# Tuning a nanobody against a bacterial MoaD/ThiS family protein

The target was a bacterial MoaD/ThiS family protein, possibly a single domain of it: MQIVLRSNFDIAGMQGGDTVELREGASVRSLLDLVAQRCQLTLIDSKSGQIKGSDFTIILNGKEYPFWPQGLATPLQDADVVQILVMPLAGG

The starting binder was a nanobody (VHH): QVQLQESGGGLVQAGGSLRLSCVASGRTSSNSIDVWFRQAPGKERKFVAAIDNGGPDYAESVKGRFTISRDNAKNTVHLQMNSLKPEDTAVYYCHSIDLNTQEKYWGKGTQVTVSS

In silico complex, binder last:
């Protein structure tokens, strides 16, 4: 299963976009764990199981993380587009 | 039902240019992510470029050589390919995701062959 990954930061020598190969039925969490490992980042708060703070925005096919009914357990499908944005520090 | 049709492929010498087009018929909204993929014989399909209302993104291997654009009035997405290399040889597919419905559509592909 192939996922289009878009980002505004460098992921293993890439910035902008790439294809990522995952096993069939992999969840968004599985993708984020892979990205976290490649970038040496912590994307998911270990205590809450939620996206860590206001540092990241995660978008699946144009829909932001808080609006996914299945949360991080949402299954990915072939050619889904996932966007990961590092947000600048803001007062909002 | 949305149908996607690519055109503009062909044979070109290395260093040359091609412009691919993907025409969407039956589309009722411009709220989409439109993507070009390519697949070389015996290889996995690869991302080339994407565009939505927030702008374009490119694979590292094509940055500075390829430009994705779209004309919402004509329901057409373009891929301008400059400085073509033999490794750009592949079948190019357009793909569209409707952001309102999350429905996905695929074109049939167009062959691009770059000779040295």
């Amino acid at each position: 299963m192939q996922i289009v990954l878009r980002s505004n930061f460098d992921i293993a020598g890439m910035q902008g976009g790439d294809t990522v190969e995952l096993r069939e039925g992999a969840s968004v969490r599985s993708l984020l764990d892979l990205v976290a490992q490649r970038c040496q980042l912590t994307l998911i708060d270990s205590k809450s199981g939620q996206i860590k703070g206001s540092d990241f925005t995660i978008i699946l096919n144009g829909k932001e993380y808080p609006f996914w009914p299945q949360g991080l357990a949402t299954p990915l499908q072939d050619a889904d587009v996932v966007q990961i944005l590092v947000m600048p520090l803001a007062g909002g | 039902q949305v149908q996607l049709q690519e055109s503009g492929g062909g044979l070109v010498q290395a260093g040359g240019s091609l412009r691919l087009s993907c025409v969407a018929s039956g589309r009722t909204s411009s709220n989409s992510i439109d993507v070009w993929f390519r697949q070389a014989p015996g290889k996995e399909r690869k991302f080339v470029a994407a565009i939505d209302n927030g702008g374009p993104d490119y694979a590292e291997s094509v940055k500075g050589r390829f430009t994705i654009s779209r004309d919402n009035a004509k329901n057409t997405v373009h891929l301008q390919m400059n400085s073509l290399k033999p490794e750009d040889t592949a079948v190019y597919y357009c793909h569209s995701i409707d952001l309102n419905t999350q429905e996905k559509y695929w074109g049939k592909g167009t062959q691009v062959t770059v000779s040295s």

Residues are numbered sequentially along each chain, not by an antibody scheme. All structures and binding outcomes here are computational predictions, not experimental measurements.

The site combined strands and loops. The binder's CDR2 gathered around the target's R6 and the nearby G16 and G17. CDR3 met the target's loops at N61 and D78 to D80, and CDR1 reached the target's V81. The framework also took part: binder F37 and F47 lay against target V4, and binder R45 engaged target Q2 and D78.

Each design made one or two swaps in the best binder so far, the incumbent, and was compared with it.

## A50->W and G55->L

Both CDR2 residues met the target's R6, A50 through its methyl group and G55 through a backbone hydrogen bond. With tryptophan and leucine in their places, the design ranked far lower. The model could not place it reliably. Two large side chains may have crowded the arginine, though their effects could not be separated.

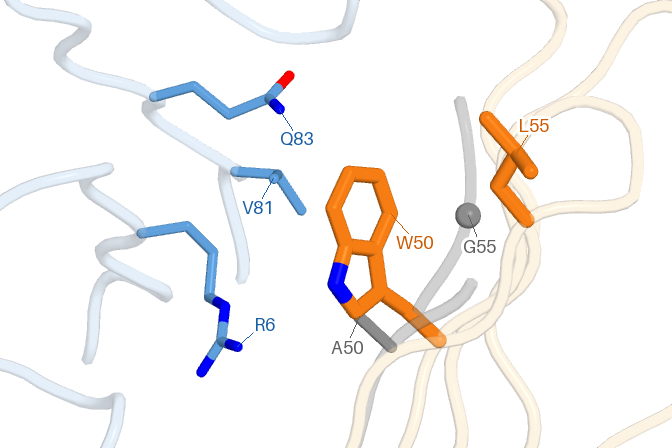
A50->W and G55->L near target R6, V81 and Q83, with old side chains gray, new ones orange and target residues blue. The close-ups each come from a single predicted structure, whose polar contacts are dashed; some don't hold up in repeat predictions, and the text doesn't count them.

## D57->N

The binder's D57 formed a salt bridge with target R6 and rested against R6 and G16. Swapping it for asparagine brought a large predicted loss, and no dependable complex emerged. Asparagine is nearly the same size as aspartate but neutral, so the missing charge was the likely cause.

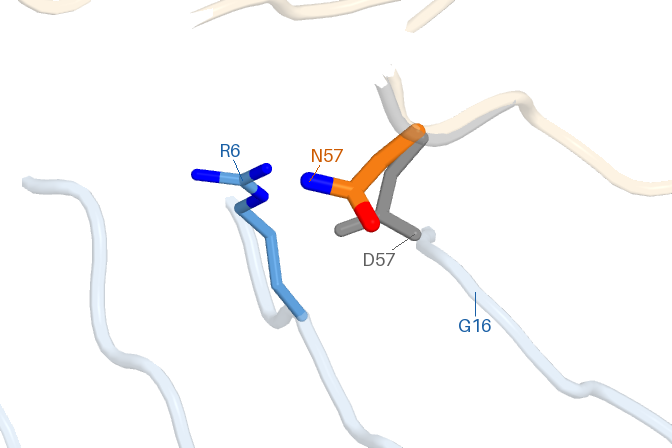
D57->N, laid onto the earlier design's pose, with target R6 and G16.

## A50->V and Y58->E

Binder A50 sat against target R6, while Y58 shared a backbone-to-backbone hydrogen bond with target G17. Computed binding went down sharply with this pair, and the pose was uncertain. Glutamate can make the same backbone bond in principle, so the trouble may have been valine's branching or the loss of a ring that supported CDR2.

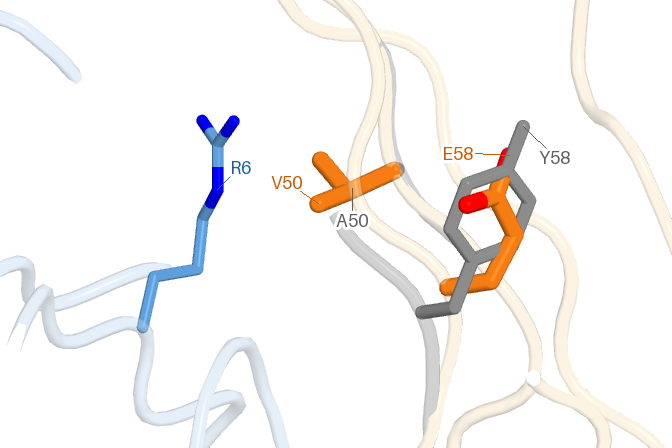
Y58->E and A50->V, overlaid on the earlier pose, with target R6.

## D57->N and Q102->L

This design paired the swap at D57, a salt-bridge partner of target R6, with one at CDR3's Q102, which only grazed the target's N61 and K63. It was a far poorer predicted binder, with no trustworthy pose. D57->N had done as much alone, so little could be learned about the leucine.

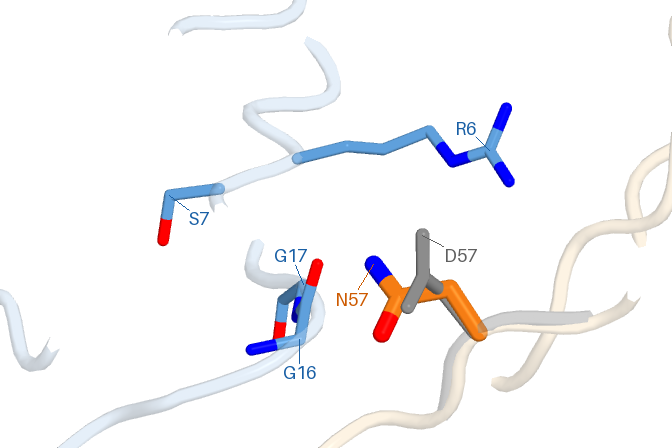
D57->N, laid onto the earlier pose, with target R6, S7, G16 and G17.

## H95->F and K104->H

In CDR3, H95 lay against target A79 and hydrogen-bonded to its backbone. K104 bonded to the backbone of target D78 and lay along D80, forming a salt bridge with it. The double swap ranked lower.

F95 still touched A79 but had no polar group for the hydrogen bond, and H104 made only a hydrogen bond to D80. Elsewhere, binder F47 lost its backbone bond to target T19, and binder A50 and D57 no longer nestled against R6. Weaker polar attachment to the D78 to D80 loop plausibly explained the loss, with either swap a possible contributor.

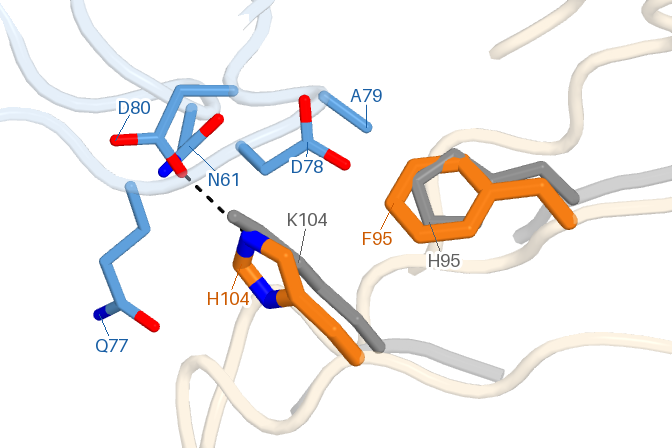
K104->H and H95->F beside target N61 and Q77 to D80.

## A50->F and Q102->K

The binder's A50 abutted target R6, and its Q102 brushed target N61 and K63. The result was a large predicted loss without a settled pose. A ring at position 50 may have been too bulky, although a new lysine near the target's K63 could also have been unfavorable.

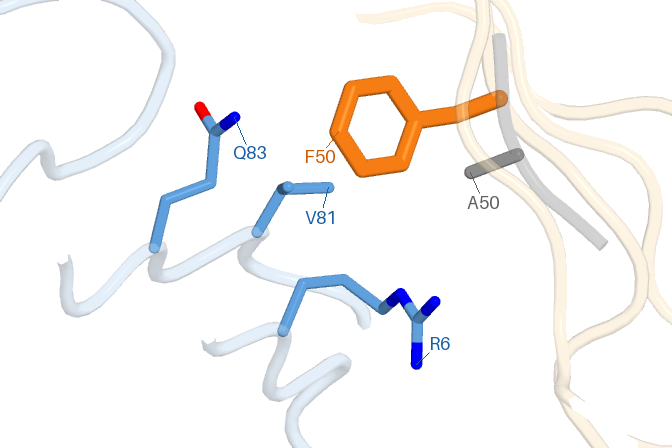
A50->F with target R6, V81 and Q83.

## P56->E

P56, in CDR2, made only glancing contact with target R6. With glutamate there, computed binding was essentially unchanged, and the starting design remained the incumbent. E56 also just skimmed R6 and formed no salt bridge. An acid near an arginine probably helps little unless it is positioned to pair with it.

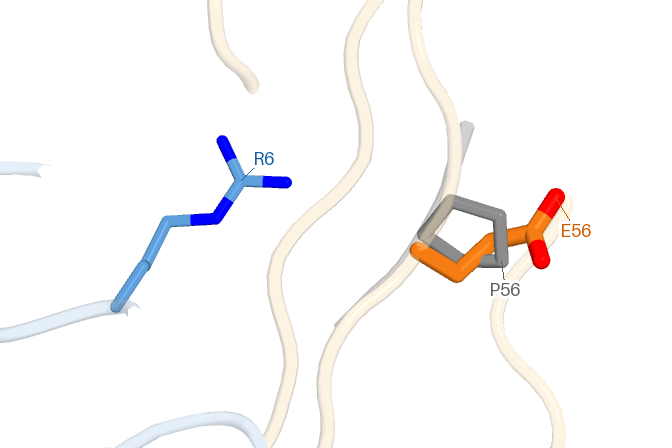
P56->E beside target R6.

## H95->Y and I97->L

Binder H95 touched target A79 and bonded to its backbone, while I97 lay against target N61 and V81. This design was a better predicted binder and became the incumbent, carrying both swaps forward.

Y95 kept the contact and the hydrogen bond with A79, and L97 met the same residues as isoleucine had. In CDR2, G55 lost its backbone bond to target R6, and D57 lay less closely against it. The contacts did not explain the gain. Tyrosine's larger polar ring or leucine's different branching may have fitted better, but neither was tested alone.

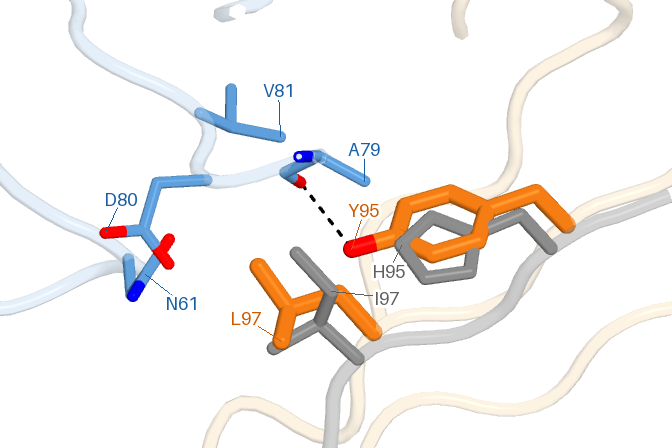
I97->L and H95->Y with target N61, A79, D80 and V81.

## A50->G

The methyl group of binder A50 rested on target R6. Removing it made the design rank below the incumbent. G50 scarcely reached R6, although binder G55 recovered its backbone bond to that residue. The methyl probably filled a small space or steadied the strand. Together with the earlier paired swaps to larger residues, this suggested a position sized for alanine.

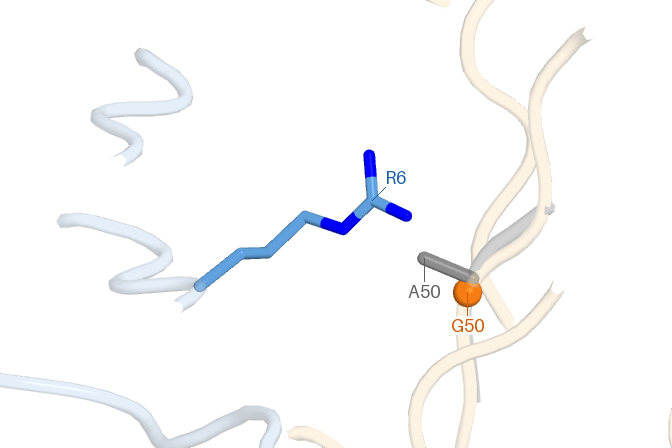
A50->G next to target R6.

## Y95->H and K104->G

Binder Y95 held target A79 by contact and a hydrogen bond to its backbone, and K104 engaged target D78 and D80. Restoring the histidine while removing the lysine side chain sent computed binding far down, and the model found no convincing pose. Histidine had been compatible with the starting complex, so suspicion fell on the loss of lysine, though this design did not isolate it.

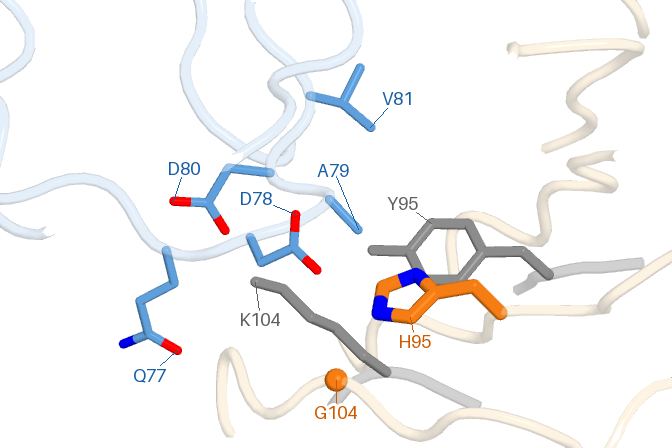
Y95->H and K104->G with target Q77 to V81.

## Y95->R and K104->V

These swaps replaced the binder's ring against target A79 and its salt-bridge partner for target D80. The design ranked far lower and could not be positioned with confidence. Valine can neither pair with an acid nor donate a side-chain hydrogen bond. Arginine at 95 apparently did not compensate, and may have done harm itself.

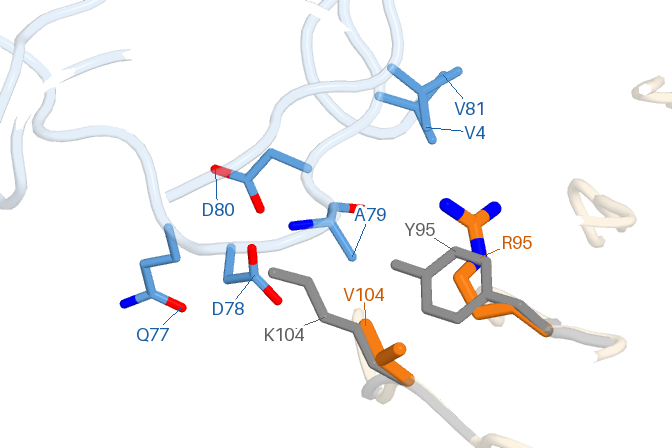
Y95->R and K104->V, overlaid on the earlier pose, with target V4 and Q77 to V81.

## L97->W

The incumbent's L97 lay against the target's N61 and V81. Tryptophan made it a much poorer predicted binder, with no reliable placement. The broad, rigid indole was probably too large for a space that had accepted isoleucine and leucine.

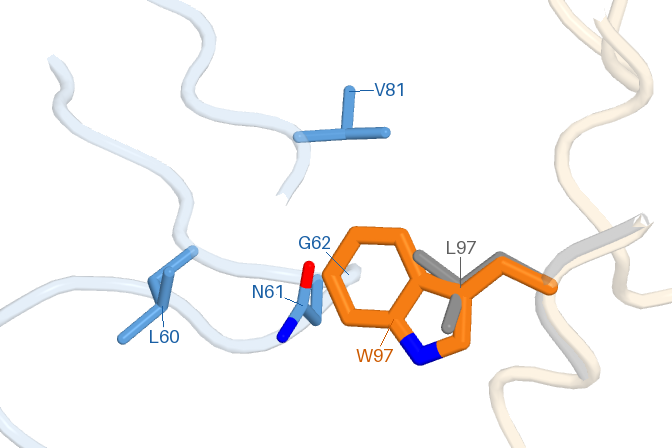
L97->W, laid onto the earlier pose, with target L60, N61, G62 and V81.

## D52->N

Like D57, the binder's D52 formed a salt bridge with target R6. A large predicted loss followed its swap to asparagine, and the pose became uncertain. Since the side chain's shape hardly changed, charge was again the likely reason. Neither aspartate seemed able to cover for the other.

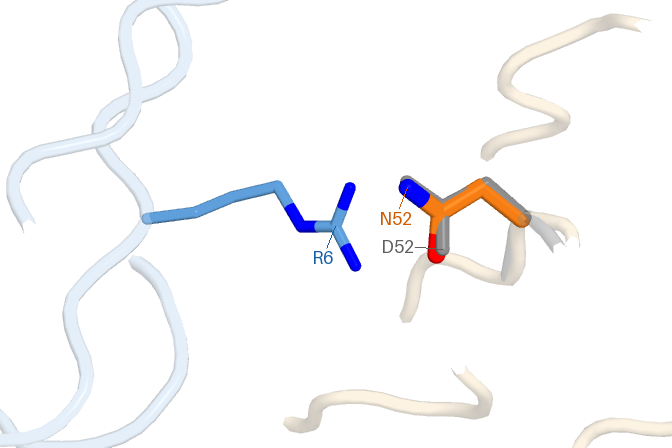
D52->N, overlaid on the earlier pose, with target R6.

## L99->I

In the incumbent, CDR3's L99 only lightly touched target N61 and G62. Computed binding went up with isoleucine, and this design became the incumbent, adding I99 to Y95 and L97.

I99 settled against G62. Binder I33 gained contact with target N61 and binder G55 regained its backbone bond to R6, while L97 lost contact with V81. Glycine leaves the target's backbone exposed, and a side chain that branches closer to its own backbone may have fitted that surface more snugly.

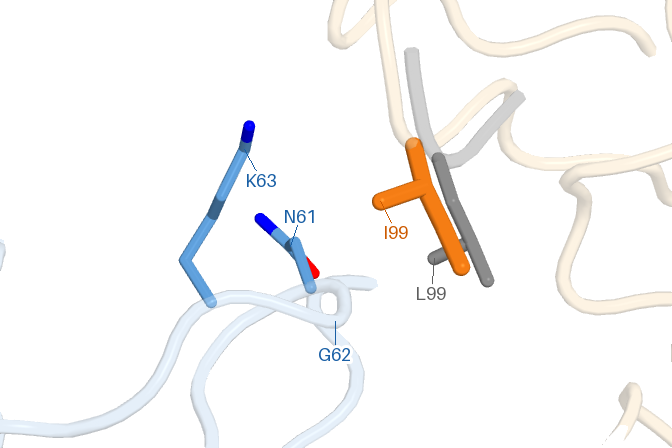
L99->I with target N61, G62 and K63.

## L97->F

Binder L97 now leaned on target N61 without the V81 contact. The phenylalanine design ranked far lower. F97 reached both N61 and V81, but binder Q102 lost a hydrogen bond that it made to the N61 backbone in the incumbent. As with tryptophan, the ring was probably too bulky, and it may have nudged CDR3 out of place. Touching more of the target did not guarantee a better fit.

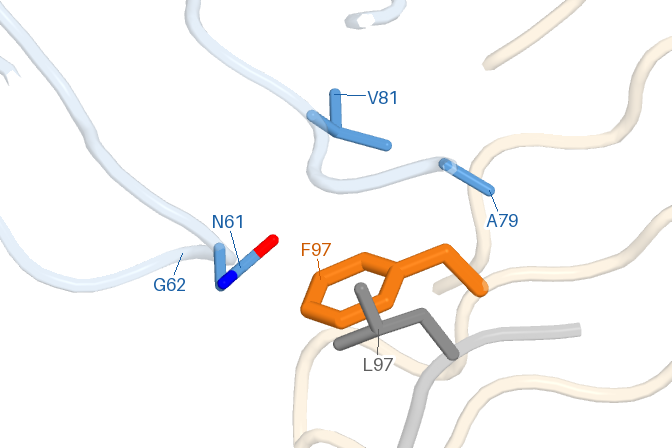
L97->F with target N61, G62, A79 and V81.

## I33->L

I33, in CDR1, lay against the target's N61 and V81. Its isomer leucine produced a large predicted loss and no credible pose. Size and hydrophobicity were preserved, so the position of the branch probably mattered, either for meeting the target or for supporting the binder's own loops.

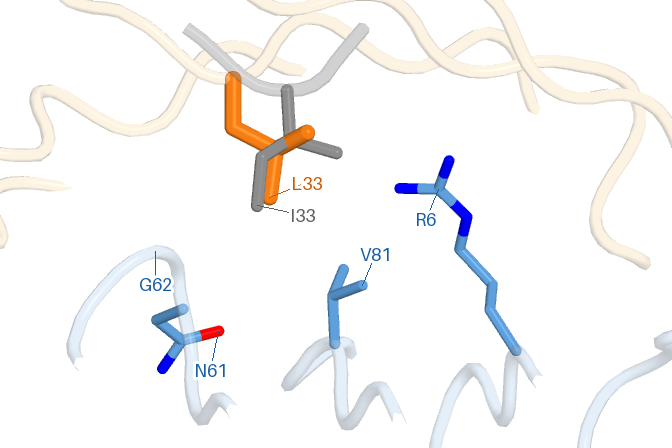
I33->L with target R6, N61, G62 and V81.

## D57->N with Y95, L97 and I99 in place

In this incumbent, D57 still made its salt bridge with target R6 and touched G16. With asparagine, computed binding again went far down.

This time a pose could be read. N57 lay against R6 and G16 and hydrogen-bonded to R6 and the G16 backbone, but the salt bridge was gone. Binder R45 lost part of its hold on target Q2, and binder F47 lost its backbone bond to T19, while binder Q102 gained contact with target K63. Neutral hydrogen bonds apparently could not replace the charge pair.

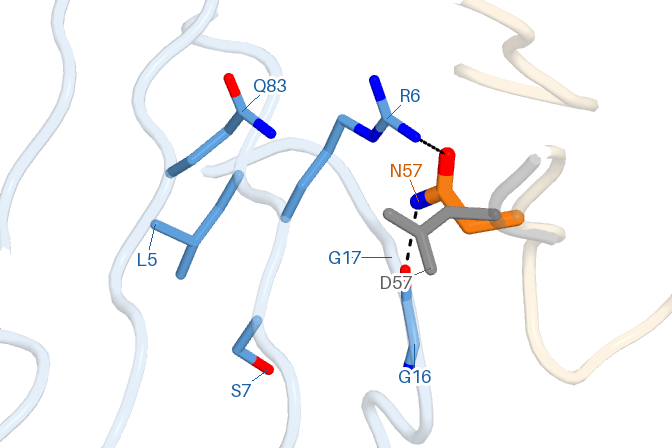
D57->N with target L5, R6, S7, G16, G17 and Q83.

## S32->Y and K104->P

The binder's S32 had no lasting contact with the target, whereas K104 engaged target D78 and D80. This was a far poorer predicted binder, and its pose was unresolved. Proline removes the charge and constrains the backbone, making it the more obvious suspect, but an effect of tyrosine on CDR1 could not be excluded.

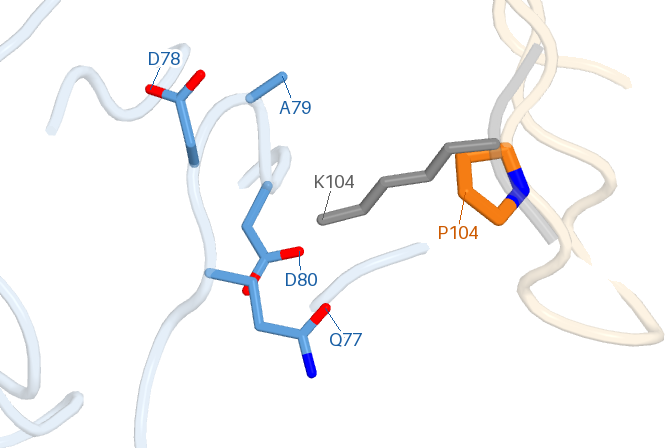
K104->P with target Q77 to D80.

## The best design and what the target favors

The best design carried H95->Y, I97->L and L99->I. It ranked far higher than the start, with a confidently predicted interface.

Its sequence was: QVQLQESGGGLVQAGGSLRLSCVASGRTSSNSIDVWFRQAPGKERKFVAAIDNGGPDYAESVKGRFTISRDNAKNTVHLQMNSLKPEDTAVYYCYSLDINTQEKYWGKGTQVTVSS

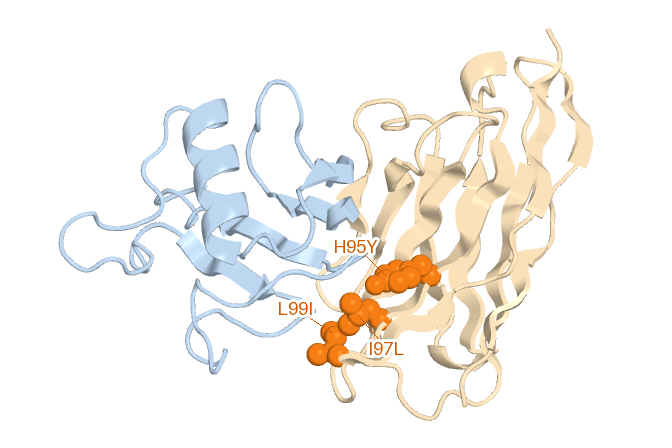
The whole final complex, with the target pale blue, the binder pale orange and side chains that differ from the start as orange spheres.

The predictions favor negative charge around the target's R6, supplied by both binder D52 and D57; asparagine was no substitute at either. An extra acid at binder position 56 added nothing. Beside R6, they favor alanine at binder position 50. Glycine ranked lower, and larger residues appeared only in double swaps that ranked far lower.

At the target's D78 to D80 loop, they favor lysine at binder position 104, although every replacement came with a second swap. Binder position 95 seems suited to a ring that can hydrogen-bond to the A79 backbone, with tyrosine in the best design.

Around the target's N61, G62 and V81, they favor aliphatic side chains of particular shapes: isoleucine at binder positions 33 and 99, and leucine or isoleucine at 97. Aromatic rings at 97 and leucine at 33 are best avoided.

The framework's contacts, from F37 and F47 to target V4, R45 to target Q2 and D78, and W106 to target A79, persisted in the best design but were never tested by a swap. Overall, the predictions favor keeping the charge pairs and refining shape with small changes in CDR3, without adding bulk beside target R6 or at binder position 97.